# Editing a nanobody against Fork head transcription factor 1

A phenylalanine sits on a loop of Fork head transcription factor 1 from Spirotrichea, beside strands that carry a tyrosine, a methionine and a lysine. This is the site for our binder, a 116-residue nanobody. Every structure and binding effect here is a model's prediction, and none comes from an experiment.

The target, possibly a single domain of the full protein: MVDKKNSTLDRGEEAYAKLVSENFRVFYMTELEVEIGREKKDNDPKYFCLAETGTLSKQHAKIFWDKDQNDFFIKNLSKNKIHVDFQELTNEKPPMRLKNMCPILMAKIKLYFLLPQDK

The starting nanobody: EVQLVESGGGLVQAGGSLRLSCAASGSISGVDRIGWYRQAPGKQRVVVASIIIGIGTNYSNSVKGRFTISRDNAKNTVYLQMNSLKPEDTAVYYCWLVQDFLTQYWGQGTQVTVSS

The predicted pose of the binder on its target:
Amino acid sequence: MVDKKNSTLDRGEEAYAKLVSENFRVFYMTELEVEIGREKKDNDPKYFCLAETGTLSKQHAKIFWDKDQNDFFIKNLSKNKIHVDFQELTNEKPPMRLKNMCPILMAKIKLYFLLPQDK
Amino acid sequence: EVQLVESGGGLVQAGGSLRLSCAASGSISGVDRIGWYRQAPGKQRVVVASIIIGIGTNYSNSVKGRFTISRDNAKNTVYLQMNSLKPEDTAVYYCWLVQDFLTQYWGQGTQVTVSS
């Protein structure tokens, strides 16, 4: 089980990870799974509204903790391909492992997946 | 298309310093990450340092505290200041750039040789 850590001094809250978009939006993952999409949802810790654009699905991708592999993974839930660590990920492929500072491209929107730093 | 030109390599004695430069030209919009890899003889190419635009810098453990990566915003140039050089730092150093999270560009490489 991944331990929560204070992700930065930015918020003072503990999170398992954070997502940083190119528009300086930051989503702190306080749950072990999060869906990403276009739906505006107030204060839902399991949903990140990346952008309110039609090029995103309501359920575009899911980031989740895999207990057996002891790491975070990302699954494409949309009919459009995404890119993870420079590799194409379609909804027909198995989830891909996420490493710290992993680049993610979906609907032309750039994201980084960031794990908490120990030091 | 992006072109990367490295300079600043050479022969230096252990304990010495070198500064590598990488000038980027061409269609350079959408640069996400820029940095340096190195390849020692008979070994695979490995990351040395990078700047992730909007996030920060990263260093491999073997160079942390000795090497400093920086970027001149006006010149489209990235630098690697290499201090306290060791024979183990001997390698071909490659400039590396990522565009639009998809396309990777590599320079031709510059040789760094550190003698004991």
């Amino acid at each position: 089980m991944v331990d929560k850590k204070n992700s930065t001094l930015d918020r003072g809250e503990e999170a398992y990870a954070k997502l940083v978009s190119e528009n300086f939006r930051v989503f702190y993952m306080t749950e072990l799974e999060v869906e990403i999409g276009r739906e505006k949802k107030d204060n839902d810790p399991k949903y990140f509204c990346l952008a309110e654009t039609g090029t995103l699905s309501k359920q575009h991708a899911k980031i989740f903790w895999d207990k057996d592999q002891n790491d975070f993974f990302i699954k494409n839930l949309s009919k459009n391909k995404i890119h993870v660590d420079f590799q194409e990920l379609t909804n027909e492929k198995p989830p891909m492992r996420l490493k710290n500072m992993c680049p993610i491209l979906m609907a032309k929107i750039k994201l980084y997946f960031l794990l908490p730093q120990d030091k | 298309e992006v072109q990367l030109v490295e300079s600043g390599g050479g022969l230096v004695q252990a304990g010495g310093s070198l500064r590598l430069s990488c000038a980027a030209s061409g269609s350079i919009s959408g640069v996400d990450r820029i940095g340096w890899y190195r390849q020692a003889p008979g070994k695979q190419r490995v990351v040395v340092a990078s700047i992730i635009i909007g996030i920060g810098t990263n260093y491999s453990n073997s160079v942390k505290g000795r090497f400093t990566i920086s970027r001149d915003n006006a010149k489209n140039t990235v630098y690697l200041q290499m201090n306290s050089l060791k024979p183990e730092d001997t390698a071909v150093y490659y400039c590396w750039l990522v565009q639009d999270f998809l396309t990777q560009y590599w320079g031709q490489g510059t040789q760094v040789t550190v003698s004991s």

Numbering runs sequentially along each chain and follows no antibody scheme. At the outset, the binder's CDR1 loop pairs Asp32 with the target's Lys110, its CDR2 lies against Val20, Met101 and Tyr112, and its CDR3 reaches from the loop phenylalanine, Phe86, to the strands.

Every edit is to the binder. Each step is built on and compared with the reference, meaning the best design so far.

## 1. Serine in CDR1

Is the Gly30→Ser variant worse at binding than the starting design? No, it is predicted to be better, and it becomes the reference.

The contacts don't explain the gain. Gly30 only grazes the target's Lys110, and serine finds no lasting partner. Meanwhile the binder's Asp32 loosens against Lys110, and its Phe101 lets go of the target's Leu111.

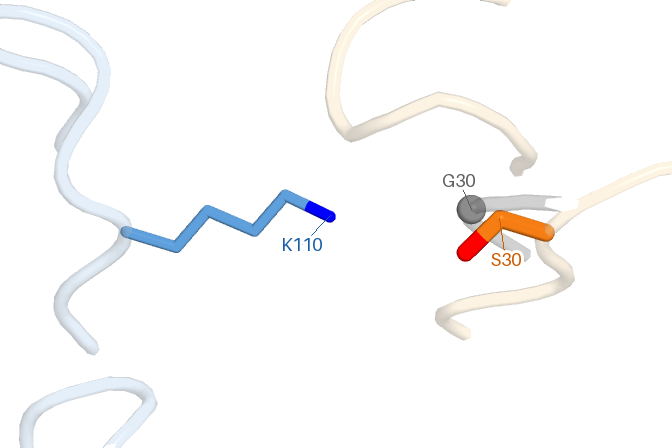
Gly30→Ser near the target's Lys110, with the old side chain in gray, the new one in orange and target residues in blue. Here and below, any dashes link polar atoms that lie close in one sampled model; some don't hold up in repeat predictions, and the text doesn't count them.

## 2. Alanine and histidine

Do Ser30→Ala and Phe101→His make the binder bind better? No, predicted binding is far worse, and the model cannot place the variant reliably.

In the reference, Ser30 has no regular partner, while CDR3's Phe101 spreads across the target's Pro103, Ile104, Leu105, Lys110 and Tyr112. A more polar ring may suit that greasy patch poorly, though neither edit is tested alone.

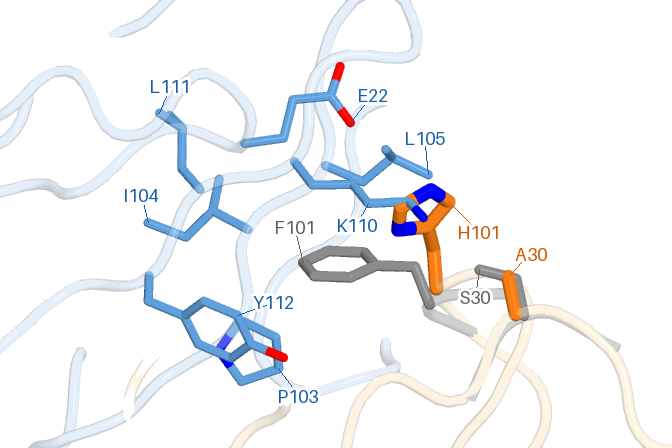
Phe101→His and Ser30→Ala laid onto the reference pose, with the target's Pro103, Leu105 and Tyr112.

## 3. Moving an aromatic ring

Do Ile52→Phe and Phe101→Leu push affinity up or down? Far down, according to the prediction.

CDR2's Ile52 rests against the target's Met101 and Tyr112. The pair adds bulk there while taking the ring out of CDR3, and no dependable bound arrangement remains to inspect.

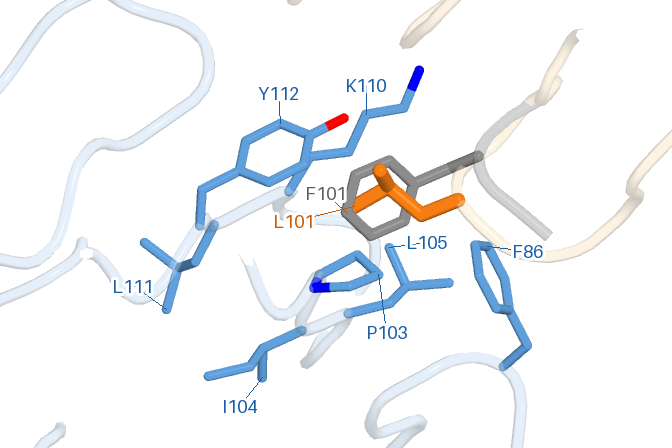
Phe101→Leu with the target's Pro103, Lys110 and Tyr112.

## 4. Neighbors in CDR3

Do Phe101→Leu and Leu102→Ile improve recognition of the target? No, modelled recognition worsens greatly.

The binder's Leu102 normally meets the target's His83 and Leu105. Isoleucine branches closer to the backbone, so together the edits reshape adjoining hydrophobic contacts. Where the variant would sit is uncertain.

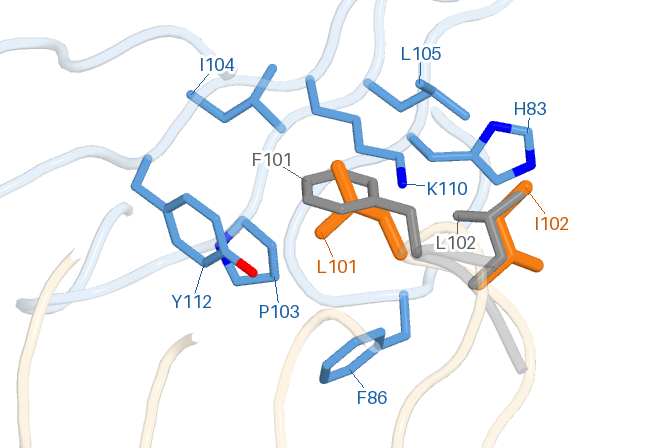
Phe101→Leu and Leu102→Ile with the target's His83, Pro103 and Leu105.

## 5. Larger side chains in CDR1 and CDR2

What happens when the binder carries Ser30→Leu, Asp32→Glu and Gly54→Tyr? Binding is expected to deteriorate sharply.

These positions contribute little direct contact in the reference: Asp32 brushes the target's Lys110 and Tyr112, and Gly54 skims its Phe24. Enlarging them all could crowd the interface, but the model offers no trustworthy complex to check.

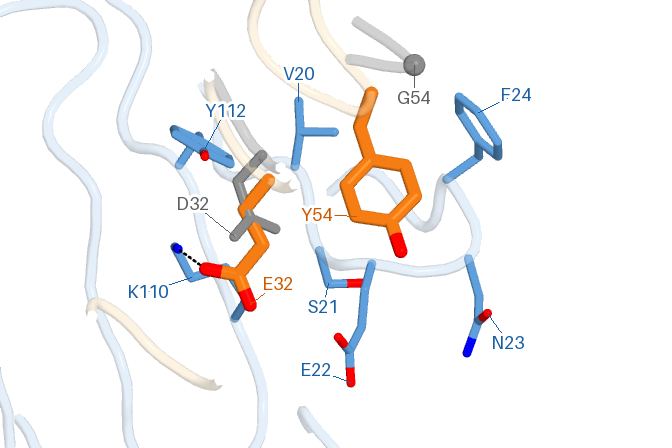
Gly54→Tyr and Asp32→Glu with the target's Phe24, Lys110 and Tyr112.

## 6. A related residue in each loop

Is the variant with Arg33→Lys, Asn58→Thr and Phe101→Tyr worse than the reference? Yes, it is predicted to be much worse.

The binder's Arg33 hydrogen-bonds to the backbone of the target's Met101, and Asn58 leans on that same methionine. The edits alter both and add a hydroxyl to the CDR3 ring. With the docking now unresolved, no single cause stands out.

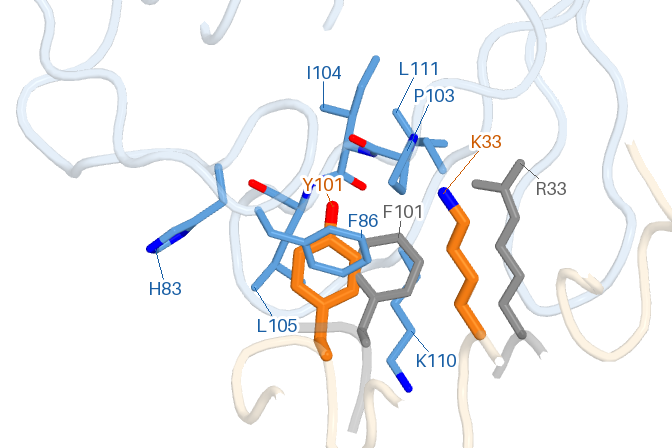
Phe101→Tyr and Arg33→Lys with the target's Phe86, Pro103 and Leu105.

## 7. Leucine at 101 alone

Does Phe101→Leu by itself make the binder bind better? No, computed binding falls steeply, with no convincing placement on the target.

Leucine is hydrophobic but lacks the broad face that covers the target's Pro103, Ile104 and Leu105. This reference appears to depend on that coverage, which could also account for steps 3 and 4.

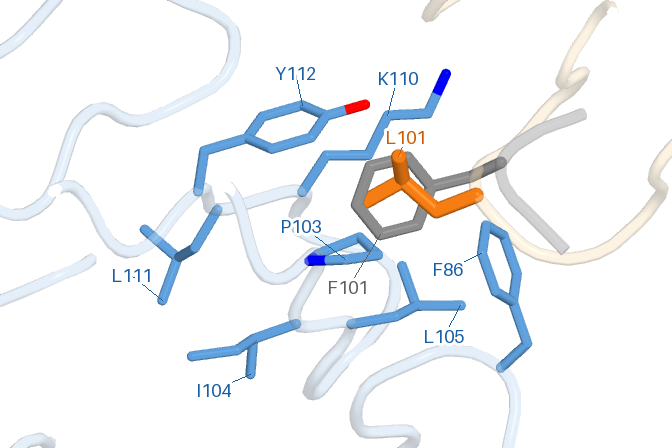
Phe101→Leu with the target's Pro103, Ile104, Leu105 and Tyr112.

## 8. Phenylalanine at 52 alone

Does Ile52→Phe push affinity up or down? Down, and by a large predicted margin.

The model no longer settles on a bound position. With its current neighbors, the binder may have no room for a ring where isoleucine meets the target's Met101 and Tyr112.

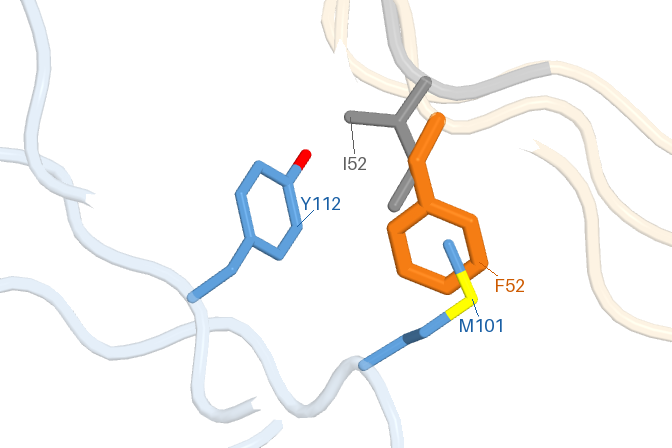
Ile52→Phe with the target's Met101 and Tyr112.

## 9. Positions 33, 52 and 101 together

Do Arg33→Ile, Ile52→Phe and Phe101→Leu improve recognition? Yes, predicted recognition improves, and all three enter the reference.

Position 33 trades its backbone hydrogen bond for hydrophobic contact with the target's Phe86. Phe52 lies against the target's Met101 and Tyr112, while Leu101 keeps Pro103, Lys110 and Tyr112 but gives up Ile104 and Leu105. The binder's Ser30 and Asp32 now engage Lys110, and its Ile55 reaches Leu114.

Only Arg33→Ile separates this design from step 3, so it rescues that pair. Perhaps removing the long, charged arginine lets the surfaces settle differently.

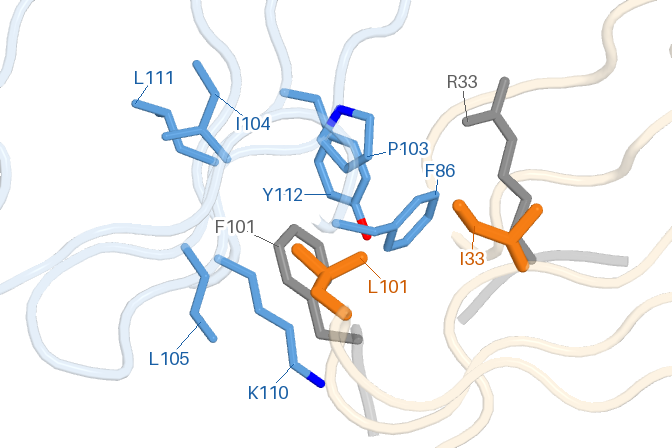
Phe101→Leu and Arg33→Ile with the target's Phe86, Pro103 and Tyr112.

## 10. Methionine at 34, phenylalanine at 101

What happens to binding with Ile34→Met and Leu101→Phe? It is predicted to deteriorate badly.

The restored ring regains the target's Ile104 and Leu105 and adds Leu111, so lost contact is not the explanation. CDR1's position 34 has no sustained target contact either way. Methionine might disturb the nanobody internally, or the ring might suit its new neighbors less well.

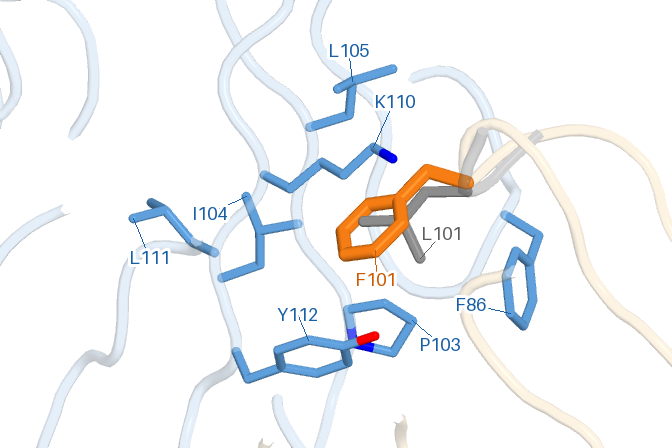
Leu101→Phe with the target's Ile104, Leu105 and Leu111.

## 11. Methionine in CDR3

Is the Gln104→Met variant worse than the reference? Yes, far worse in the model, which cannot dock it with any certainty.

The binder's Gln104 lies against the target's Phe86. Methionine looks like a natural partner for that ring, so the result suggests that glutamine's amide or shape matters here.

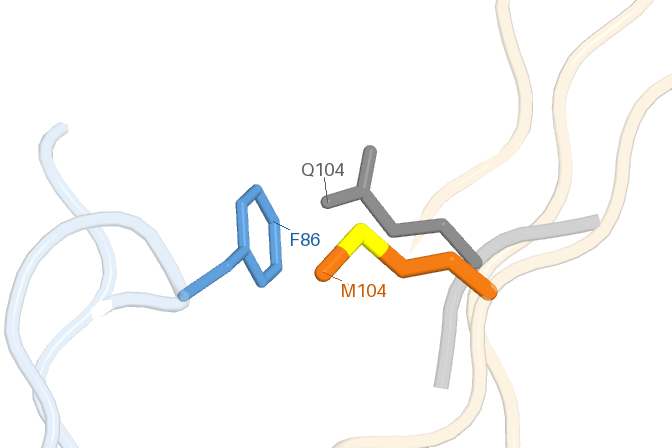
Gln104→Met laid onto the reference pose, beside the target's Phe86.

## 12. Large rings in CDR2

Do Phe52→Trp and Gly56→Tyr make the binder bind better? No, binding is computed to be much weaker.

Phe52 already fits against the target's Met101 and Tyr112, and Gly56 just brushes the methionine. The variant's position is unresolved, but overcrowding or the loss of glycine's flexibility are plausible causes.

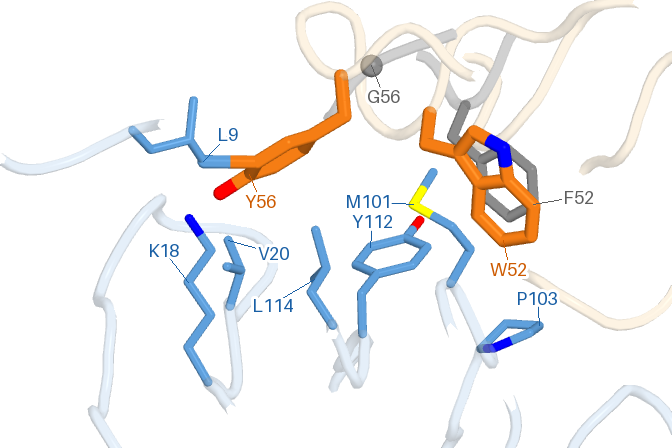
Phe52→Trp and Gly56→Tyr with the target's Val20, Met101 and Tyr112.

## 13. Isoleucine and arginine

Do Gly54→Ile and Gln99→Arg push affinity up or down? Far up, the model predicts, and both are carried forward.

Where glycine makes no lasting contact, Ile54 fits against the target's Glu22, Phe24 and Tyr112. The binder's Ile55 also gains the target's Met101, although Ser30 loses its hydrogen bond to Lys110. CDR3's position 99 has no consistent partner before or after. The new hydrophobic contact is the likelier cause, but the edits are not separated.

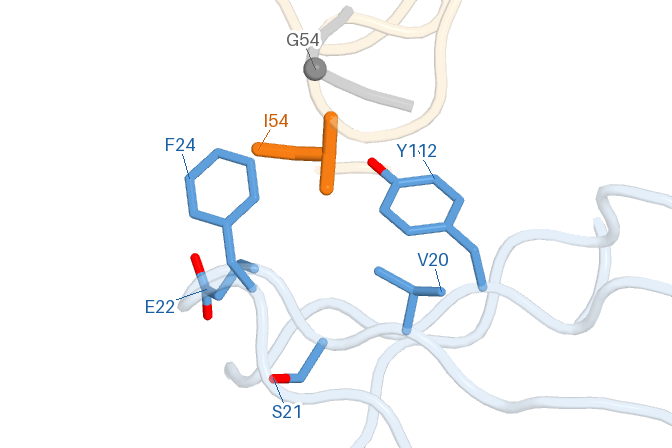
Gly54→Ile with the target's Glu22, Phe24 and Tyr112.

## 14. Reshaping hydrophobic side chains

Do Phe52→Ile, Ile55→Leu and Leu102→Pro improve recognition? No, predicted recognition is about the same, and the reference stays.

Positions 52 and 55 both release the target's Met101, Pro102 keeps His83 but drops Leu105, and Leu101 shifts from Tyr112 to Phe86. In return, the binder's Ile54 reaches Val20 and its Asp100 forms a salt bridge with Lys110. The gains and losses seem to cancel.

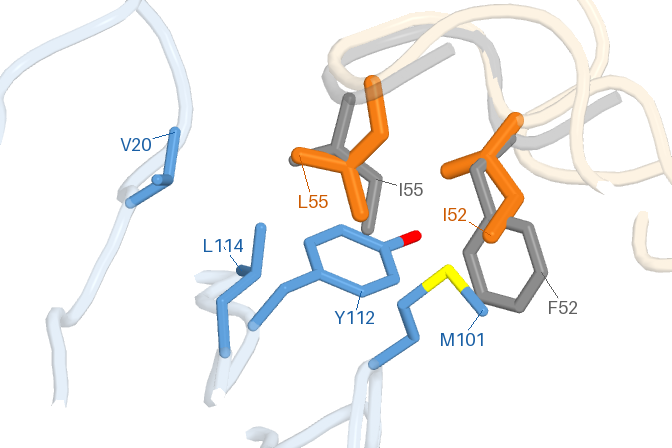
Ile55→Leu and Phe52→Ile with the target's Val20, Met101, Tyr112 and Leu114.

## 15. Glutamate and valine

What happens when the binder carries Asp32→Glu and Trp96→Val? Expected binding drops a long way.

Glutamate preserves aspartate's salt bridge to the target's Lys110, and the binder's Asp100 adds another. But Trp96, at the base of CDR3, leans on the target's Phe86. Valine falls short of it, and the binder's Gln104 comes away too. Uncovering that ring is a plausible cost, though glutamate may contribute.

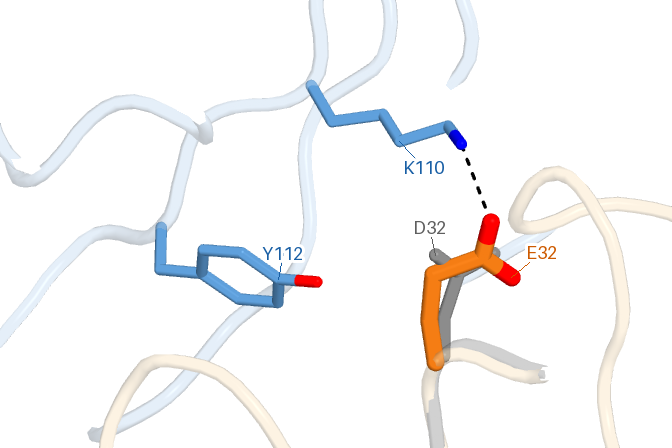
Asp32→Glu with the target's Lys110 and Tyr112.

## 16. Starting residues at 33, 52 and 54

Is the variant with Ile33→Arg, Phe52→Ile and Ile54→Gly worse than the reference? Yes, dramatically so in the prediction, with no credible complex.

The edits remove Ile33 from the target's Phe86 and Ile54 from its Phe24 and Tyr112. Since step 14 tolerates isoleucine at 52, suspicion falls more on the other two. Arg33 is also paired with Leu101 again, as in step 7.

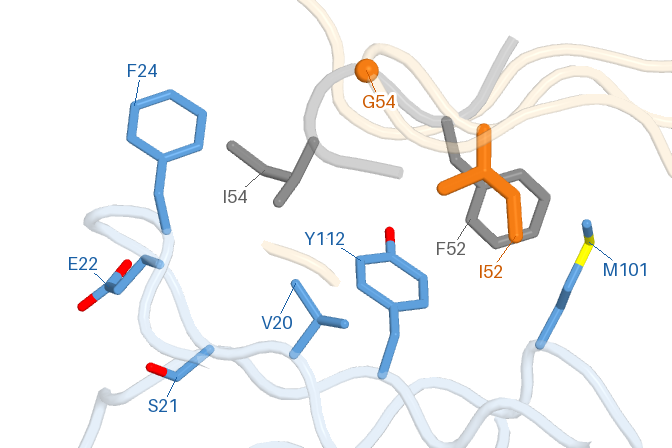
Ile54→Gly and Phe52→Ile with the target's Phe24, Met101 and Tyr112.

## 17. Asparagine at 33

Does Ile33→Asn make the binder bind better? No, modelled binding is worse.

Asparagine gives up the target's Phe86 and hydrogen-bonds to Tyr112 instead, while the binder's Ile54 slips off Phe24. The polar bond apparently does not repay the lost hydrophobic contact.

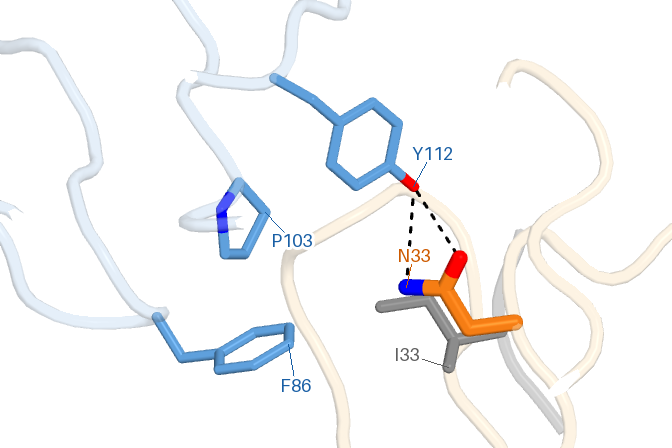
Ile33→Asn with the target's Phe86, Pro103 and Tyr112.

## 18. Valine and leucines

Do Ile33→Val, Ile54→Leu and Gln104→Leu push affinity up or down? Steeply down, by the model's estimate.

The shorter Val33 scarcely reaches the target's Phe86, and Leu54 keeps Phe24 and Tyr112 but loses Glu22. Leu104 still meets Phe86, and the binder's Phe52 gains Pro103. Blame cannot be assigned, but exact shape seems to matter beyond greasiness.

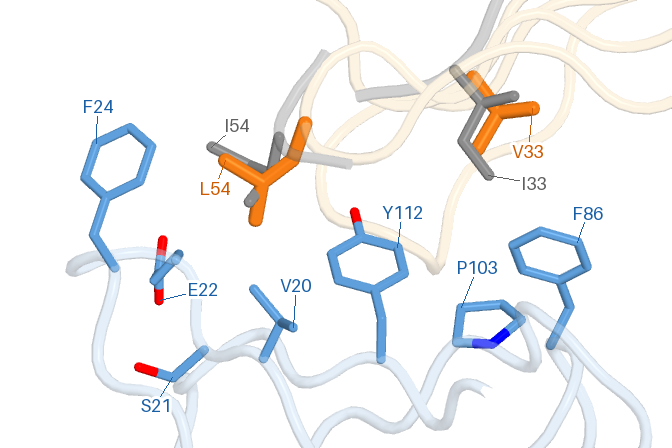
Ile54→Leu and Ile33→Val with the target's Glu22, Phe24, Phe86 and Tyr112.

## 19. Glutamate and methionine

Do Asp32→Glu and Leu101→Met improve recognition? No, predicted recognition is far worse.

Glu32 retains the salt bridge to the target's Lys110, and the binder's new methionine keeps leucine's partners while adding Ile104 and Leu105. The contacts leave the drop unexplained. Longer, more flexible side chains may cost more to hold in place.

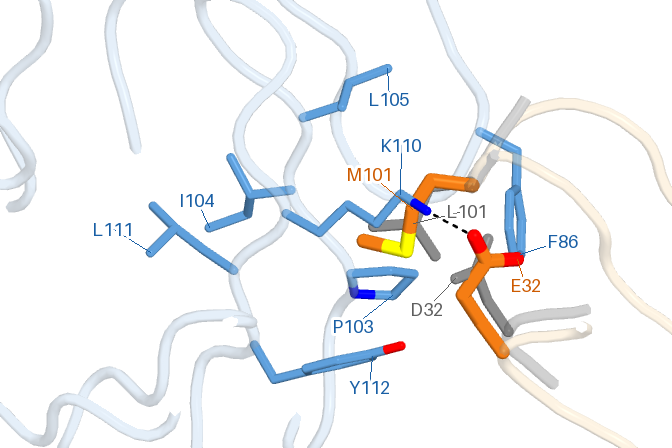
Leu101→Met and Asp32→Glu with the target's Ile104, Leu105 and Lys110.

## What this target wants from a binder

The best design comes from step 13 and carries Gly30→Ser, Arg33→Ile, Ile52→Phe, Gly54→Ile, Gln99→Arg and Phe101→Leu. It is predicted to bind far better than the start, with a confidently modelled interface.

Its sequence: EVQLVESGGGLVQAGGSLRLSCAASGSISSVDIIGWYRQAPGKQRVVVASIFIIIGTNYSNSVKGRFTISRDNAKNTVYLQMNSLKPEDTAVYYCWLVRDLLTQYWGQGTQVTVSS

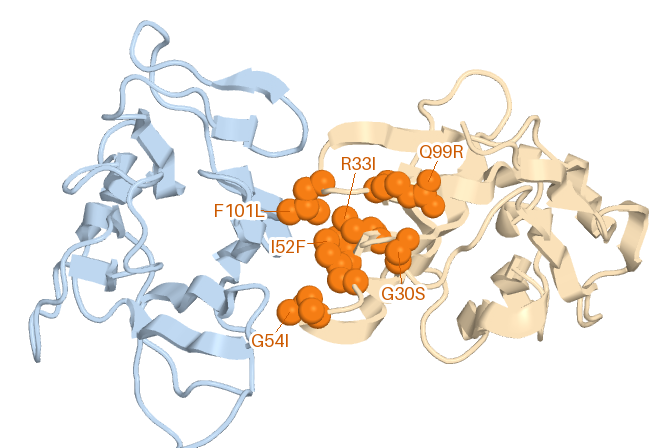
The final complex, with the target in pale blue, the binder in pale orange and side chains that differ from the start as orange spheres.

The predictions favor closely fitted hydrophobic side chains around the target's Phe86 and Tyr112. The binder surrounds Phe86 with Ile33, Trp96, Val98 and Gln104. Single edits support isoleucine over asparagine at 33, and glutamine over methionine at 104.

Around Tyr112, the predictions favor Phe52, Ile54 and Ile55, which extend to the target's Val20, Phe24, Met101 and Leu114, with the binder's Asn58 also meeting that methionine. Positions 52 and 55 allow some reshaping in combination. In CDR3, Leu101 covers the target's Pro103, Lys110 and Tyr112, and Leu102 covers His83 and Leu105. A short acid, Asp32, pairs with Lys110.

The modelled results argue against piling more large rings into CDR2 or pulling away from Phe86. Every variant with glutamate at 32 also fares poorly, though always alongside other edits. Above all, avoid judging a position in isolation: Phe52 and Leu101 are disfavored with arginine at 33, yet favored together once isoleucine takes its place.